Interviewer: The target is a GTP-binding protein from Pseudomonadota: MSQLVDNHPLARDLPEHKDTIHNLKMNDTHFSKTMEEYEVLDKEIVRAEQGVEHVADLELDGMKMKRVKMKDELLTMLQQA

The starting binder is an antibody Fv, numbered sequentially along each chain: VH: QVQLQESGPGLVKPSETLSLTCTVSGFSVTKAVLHWVRQAPGKGLEWLGVITSKLKPFYNTPFTSRLTISVDTSKNQFSLKLSSVTAADTAVYYCARKDSKNNTHWGQGTLVTVSS VL: EIVLTQSPDFQSVTPKEKVTITCRASQSVDYILHWYQQKPDQSPKLLIKHASTLVSGIPSRFSGSGSGTDFTLTINSLEAEDAATYYCQQVDEAPVTFGQGTKLEIK

How does it sit?

Designer: It surrounds the target loop from G51 to H54, while VL D92 and E93 meet positive charges on the adjoining helix and CDR-H2 rests against the target's N-terminus. All structures and binding changes here are computed, not measured.

Interviewer: Take VH Y59N+D99Y. The tyrosine lies against target Q3, and the aspartate grazes H54. Does this trial damage binding?

Designer: It does; predicted binding suffers. No reliable pose emerges, so I can't tell which swap is responsible. Both are dropped.

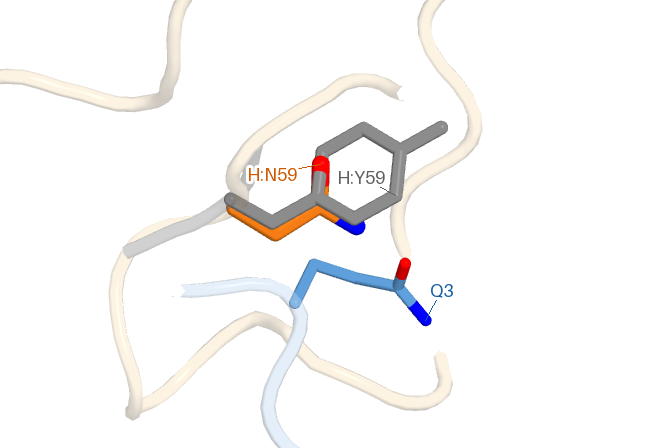
VH Y59N overlaid on the parent pose near target Q3, with the old side chain gray, the new one orange and the target blue. The close-ups each come from a single predicted structure, whose polar contacts are dashed; only those that persist from model to model count as bonds in the text.

Interviewer: VH N102, in CDR-H3, touches target E53 and H54 and hydrogen-bonds to the H54 backbone. VL S28 has no lasting contact. Does VH N102K + VL S28D lose affinity?

Designer: Yes, modelled affinity falls, and neither swap stays. The pose is uncertain. Losing the backbone bond is a plausible cause, but this trial doesn't isolate it.

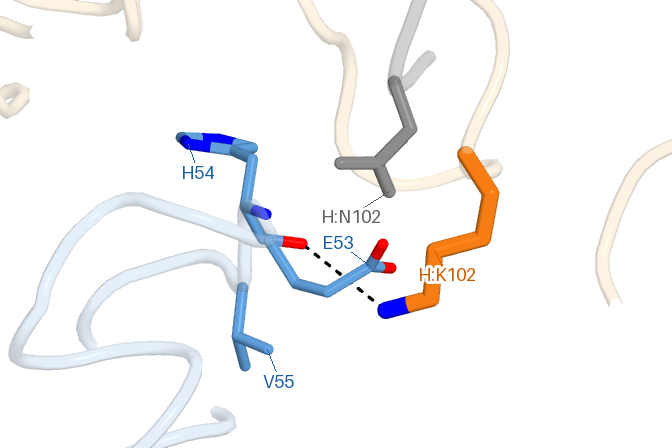
VH N102K with target E53, H54 and V55.

Interviewer: VL H34, in CDR-L1, hydrogen-bonds to target E53. Does H34R bind more tightly than the parent sequence?

Designer: No, predicted binding is weaker, with no dependable pose, so histidine stays. Arginine complements glutamate's charge but may be too long here.

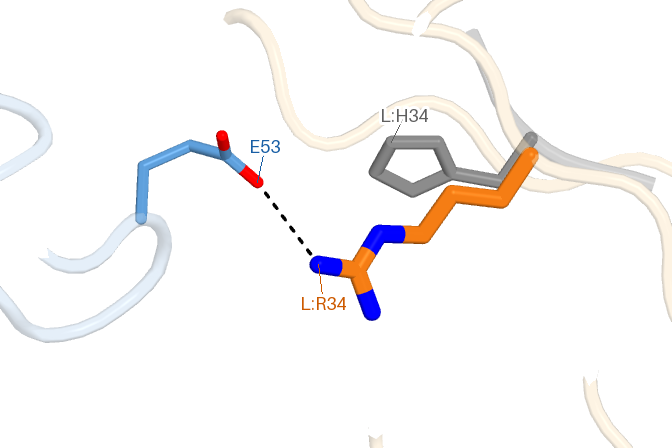
VL H34R beside target E53.

Interviewer: VH V33, in CDR-H1, rests on target G51. With V33L, would the binder hold more firmly?

Designer: Yes, more firmly in the prediction, and V33L joins the parent sequence. The longer leucine keeps target G51 and reaches H54, though that contact alone may not explain the gain.

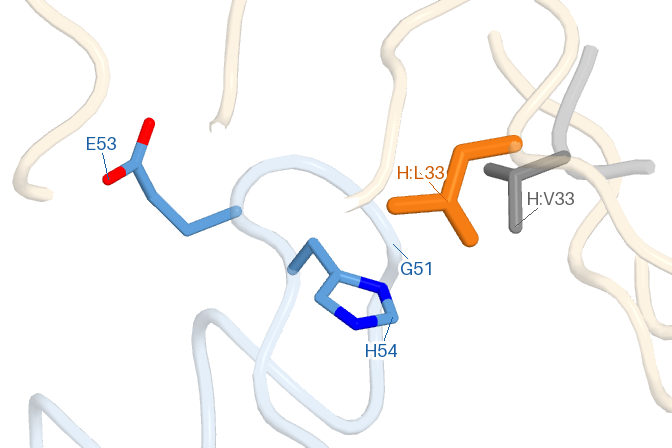
VH V33L with target G51, E53 and H54.

Interviewer: VH N102 still touches target H54 and bonds to its backbone. Does N102Q damage binding?

Designer: It does; computed binding suffers badly, and the swap is discarded. There's no trustworthy pose, but an extra methylene could push the amide out of bonding position.

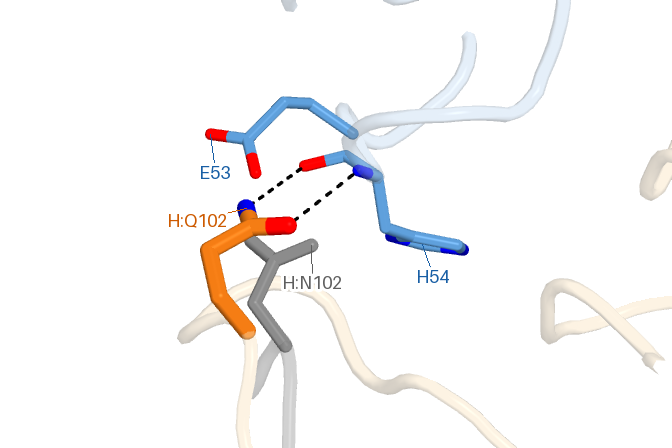
VH N102Q near target E53 and H54.

Interviewer: Does VH N102Y, at that same H54 contact, lose affinity?

Designer: Yes, predicted affinity drops steeply, leaving the pose unresolved. The ring is probably too bulky so near the target backbone. Asparagine stays.

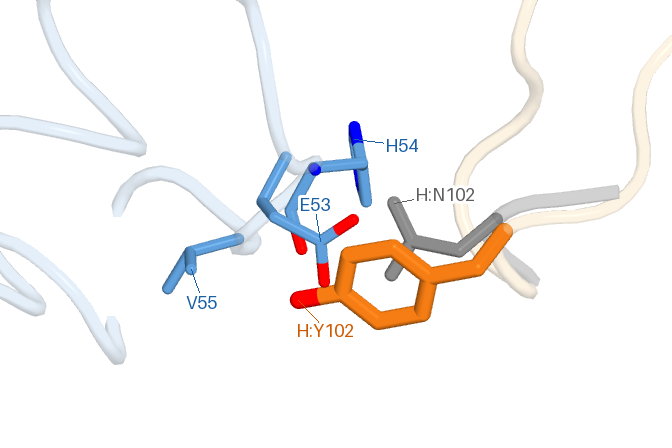
VH N102Y overlaid on the parent pose, with target E53, H54 and V55.

Interviewer: VH K98, in CDR-H3, forms a salt bridge with target E53, touches V52 and bonds to its backbone. Does K98I bind more tightly?

Designer: Yes, it is predicted to, and it carries forward. Isoleucine keeps only the V52 packing. VL A94 gains target L4, while hydrogen bonds from VL H34 to target E53 and from the VL D92 backbone to target R47 disappear. Perhaps nonpolar packing outweighs those losses because burying lysine's charge is costly.

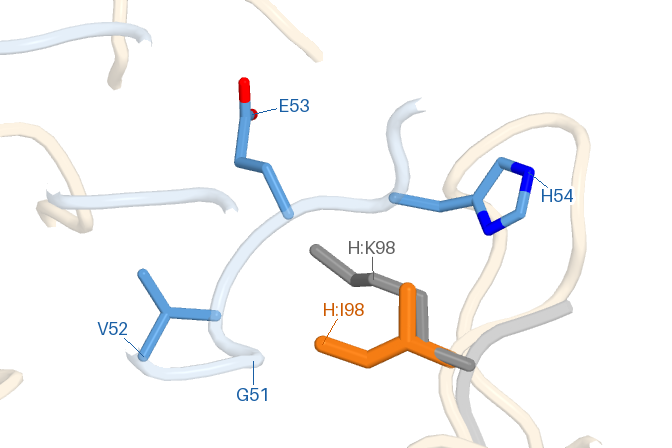
VH K98I against target G51, V52, E53 and H54.

Interviewer: VL I32 in CDR-L1 touches target R47, and VL A94 in CDR-L3 touches target L4. Would I32L+A94I hold more firmly?

Designer: Yes, the modelled hold is firmer, and both enter the parent sequence. Leucine spans target R47 and E53, isoleucine meets Q50, and VH Y59 gains a backbone hydrogen bond to target Q3. VH F58 and VL V91 lose some packing. The surfaces may fit better, but neither swap can take sole credit.

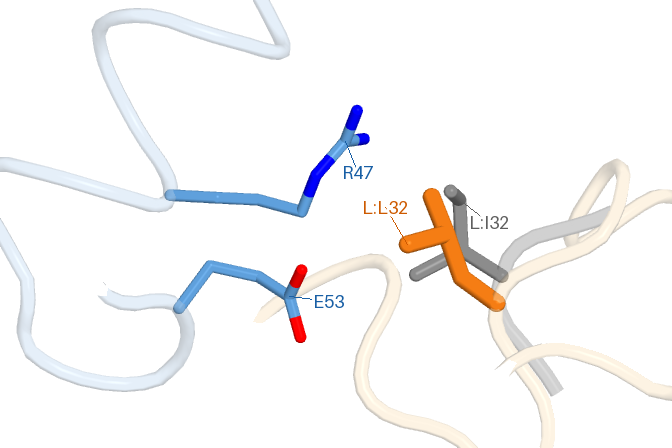
VL I32L with target R47 and E53.

Interviewer: So VH Y59, in CDR-H2, now both touches and bonds to target Q3. Does Y59H damage binding?

Designer: It doesn't; predicted binding is stable. Histidine makes no persistent contact, suggesting those interactions are dispensable. Without a gain, tyrosine stays.

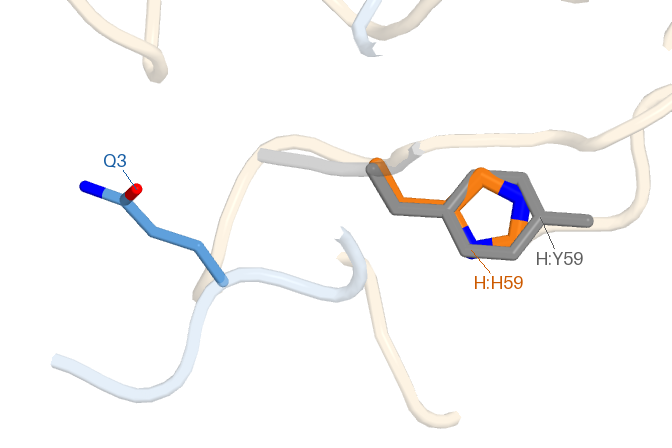
VH Y59H near target Q3.

Interviewer: VL D92, in CDR-L3, forms salt bridges with target K43 and R47. Does D92N lose affinity?

Designer: No, computed affinity is preserved. Asparagine hydrogen-bonds to target R47, but both bridges go, as does VL E93's to target K43. Competition from water may limit their worth. The parent sequence stands.

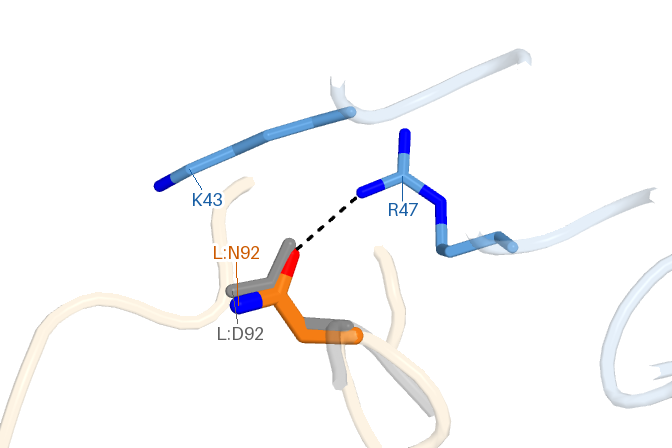
VL D92N facing target K43 and R47.

Interviewer: VH N102 currently touches target E53 and H54, with its backbone bond intact. Does N102L bind more tightly?

Designer: No, predicted binding is far weaker, so it's dropped. No clear pose results. Leucine is similar in size, but its side chain cannot hydrogen-bond, which probably matters.

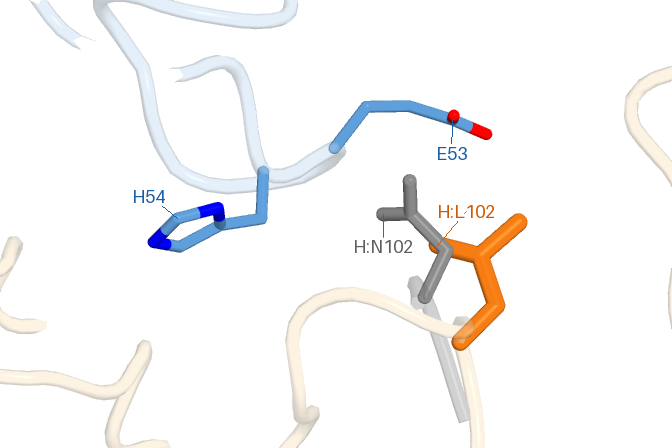
VH N102L beside target E53 and H54.

Interviewer: VH F58, in CDR-H2, lies against target Q3, V5 and Q50. Would F58L hold more firmly?

Designer: No, about as firmly in the model, so phenylalanine stays. Leucine touches target Q3, L4 and Q50, while VH Y59 loses its Q3 packing. An aromatic ring seems optional.

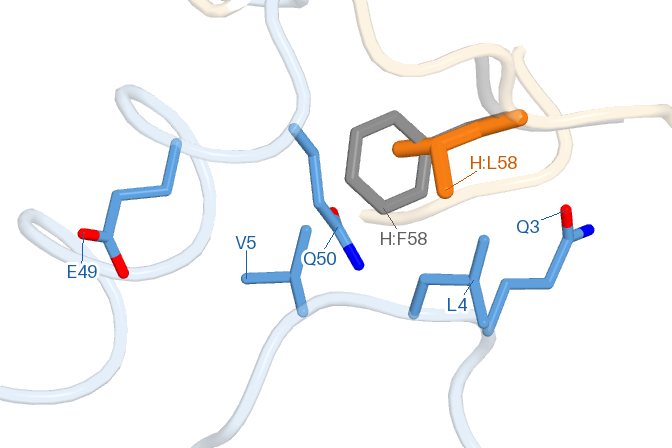
VH F58L among target Q3, L4, V5, E49 and Q50.

Interviewer: VH L33 contacts target G51 and H54. Does L33H damage binding?

Designer: It doesn't; expected binding holds steady. Histidine keeps only target G51, which VH V50 stops touching. Reaching H54 from here therefore looks inessential. Leucine remains.

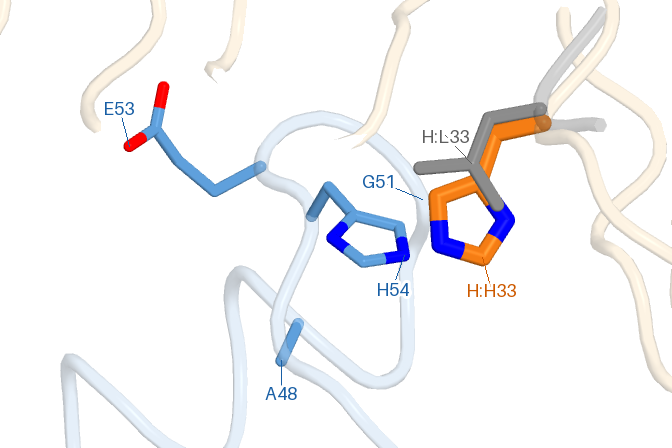
VH L33H with target A48, G51, E53 and H54.

Interviewer: Does VH N102D lose affinity, replacing the amide that lies against target E53 and bonds to H54?

Designer: Yes, the predicted loss is large, with no credible pose, and asparagine stays. Aspartate has nearly the same shape, but it can't donate a side-chain hydrogen bond and may repel target E53.

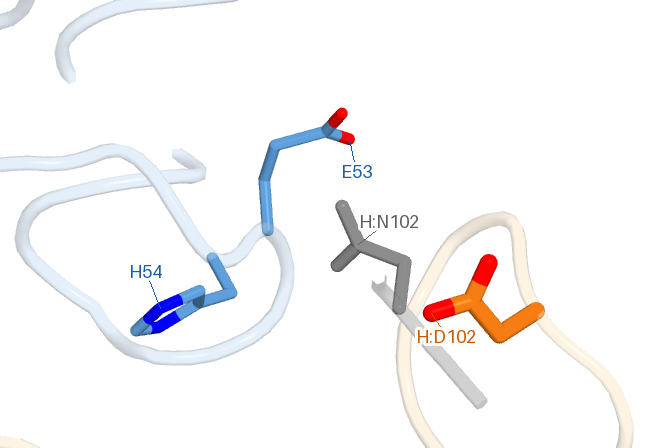
VH N102D with target E53 and H54.

Interviewer: VH Y59 engages target Q3, and VL I94 touches target Q50. Does VH Y59Q + VL I94H bind more tightly?

Designer: No, modelled binding is much weaker, and both are discarded. Glutamine loses target Q3, histidine shifts to L4, and VL L32 leaves target E53, although VH F58 and VL E93 gain packing. Since VH Y59H is tolerated, I suspect VL I94H, but it isn't tested alone.

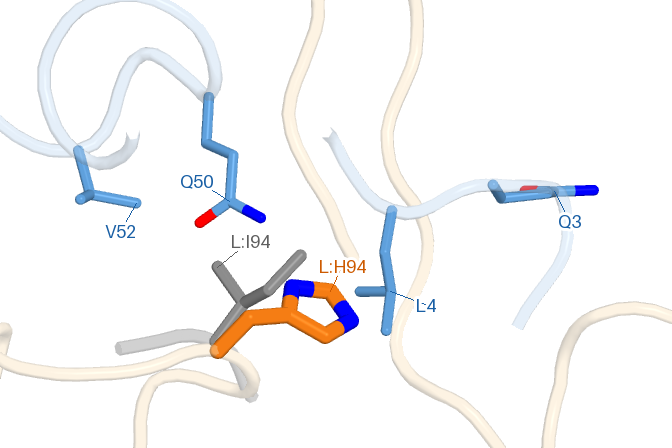
VL I94H near target Q3, L4, Q50 and V52.

Interviewer: VH L33 covers target G51 and H54, while VL Y31 has no regular partner. Would VH L33S + VL Y31S hold more firmly?

Designer: No, the predicted hold is similar, so neither is kept. VH S33 touches only target G51, VH V50 loses that contact, and VL S31 remains unengaged. The contacts don't explain why this pair matches leucine when valine falls short.

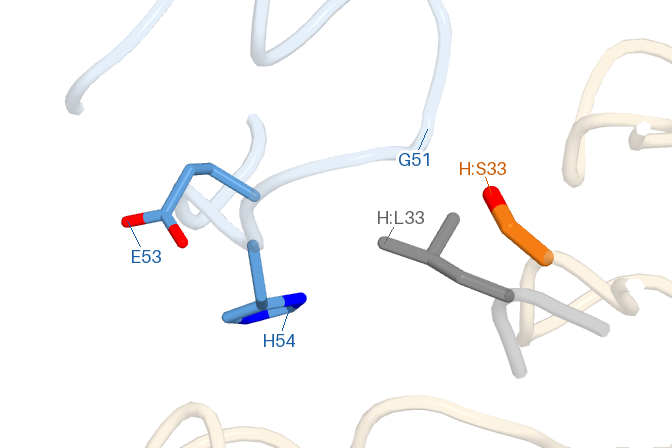
VH L33S beside target G51, E53 and H54.

Interviewer: In CDR-H2, VH T52 touches target Q50, and VH F58 touches target Q3, V5 and Q50. Does T52N+F58Y damage binding?

Designer: It doesn't; computed binding is about level, and the parent sequence stands. Asparagine bonds to the target E49 backbone, while tyrosine keeps only Q50. VL V91 gains target V52, and the VL D92 backbone bonds to target R47 again. Gains and losses may cancel.

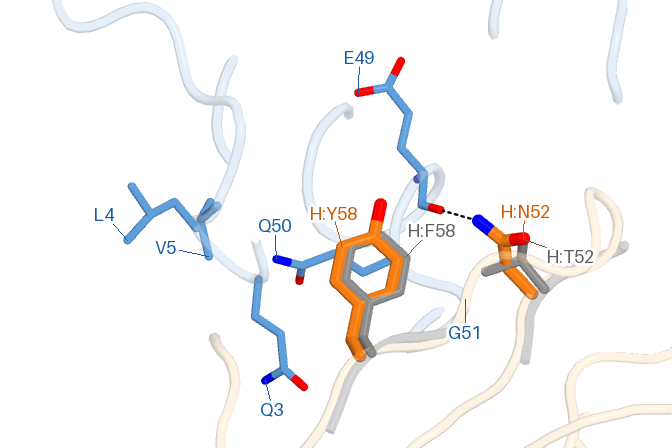
VH T52N+F58Y with target Q3, L4, V5, E49, Q50 and G51.

Interviewer: Which design comes out best overall?

Designer: The one carrying VH V33L+K98I and VL I32L+A94I. It is predicted to bind far better than the start, with moderate confidence in its interface: VH: QVQLQESGPGLVKPSETLSLTCTVSGFSVTKALLHWVRQAPGKGLEWLGVITSKLKPFYNTPFTSRLTISVDTSKNQFSLKLSSVTAADTAVYYCARIDSKNNTHWGQGTLVTVSS VL: EIVLTQSPDFQSVTPKEKVTITCRASQSVDYLLHWYQQKPDQSPKLLIKHASTLVSGIPSRFSGSGSGTDFTLTINSLEAEDAATYYCQQVDEIPVTFGQGTKLEIK

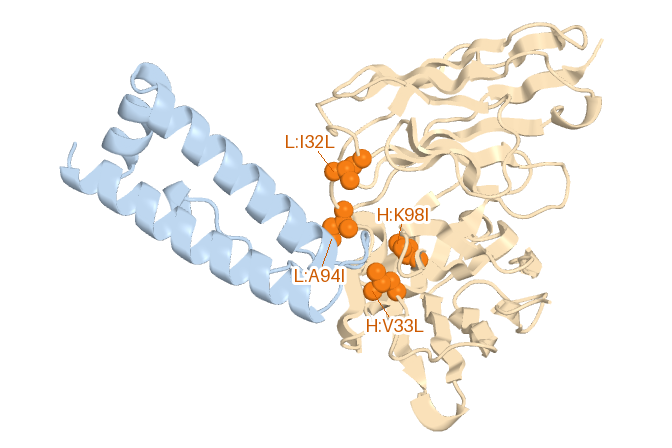
The final complex, with the target pale blue, the binder pale orange and side chains that differ from the start as orange spheres.

Interviewer: What does this target want from a binder?

Designer: The predictions favor a close fit around its G51 to H54 loop. Above all, they favor asparagine at VH 102, bonded to the target H54 backbone; longer, aromatic, nonpolar and acidic replacements all fare far worse. They prefer isoleucine to lysine at VH 98, against target V52, and leucine to valine at VH 33, where histidine also serves. Nonpolar VL L32 and I94 are favored together, covering target R47, E53 and Q50. VH H35 and VL H50 also hydrogen-bond to the loop, though no trial tests them.

VH 58, VH 59 and VL 92 tolerate some change, so their contacts seem less decisive. The predictions argue against arginine at VL 34 and against pairing VH Q59 with VL H94. Nor do they reward a positive charge placed near target E53 simply because it is acidic.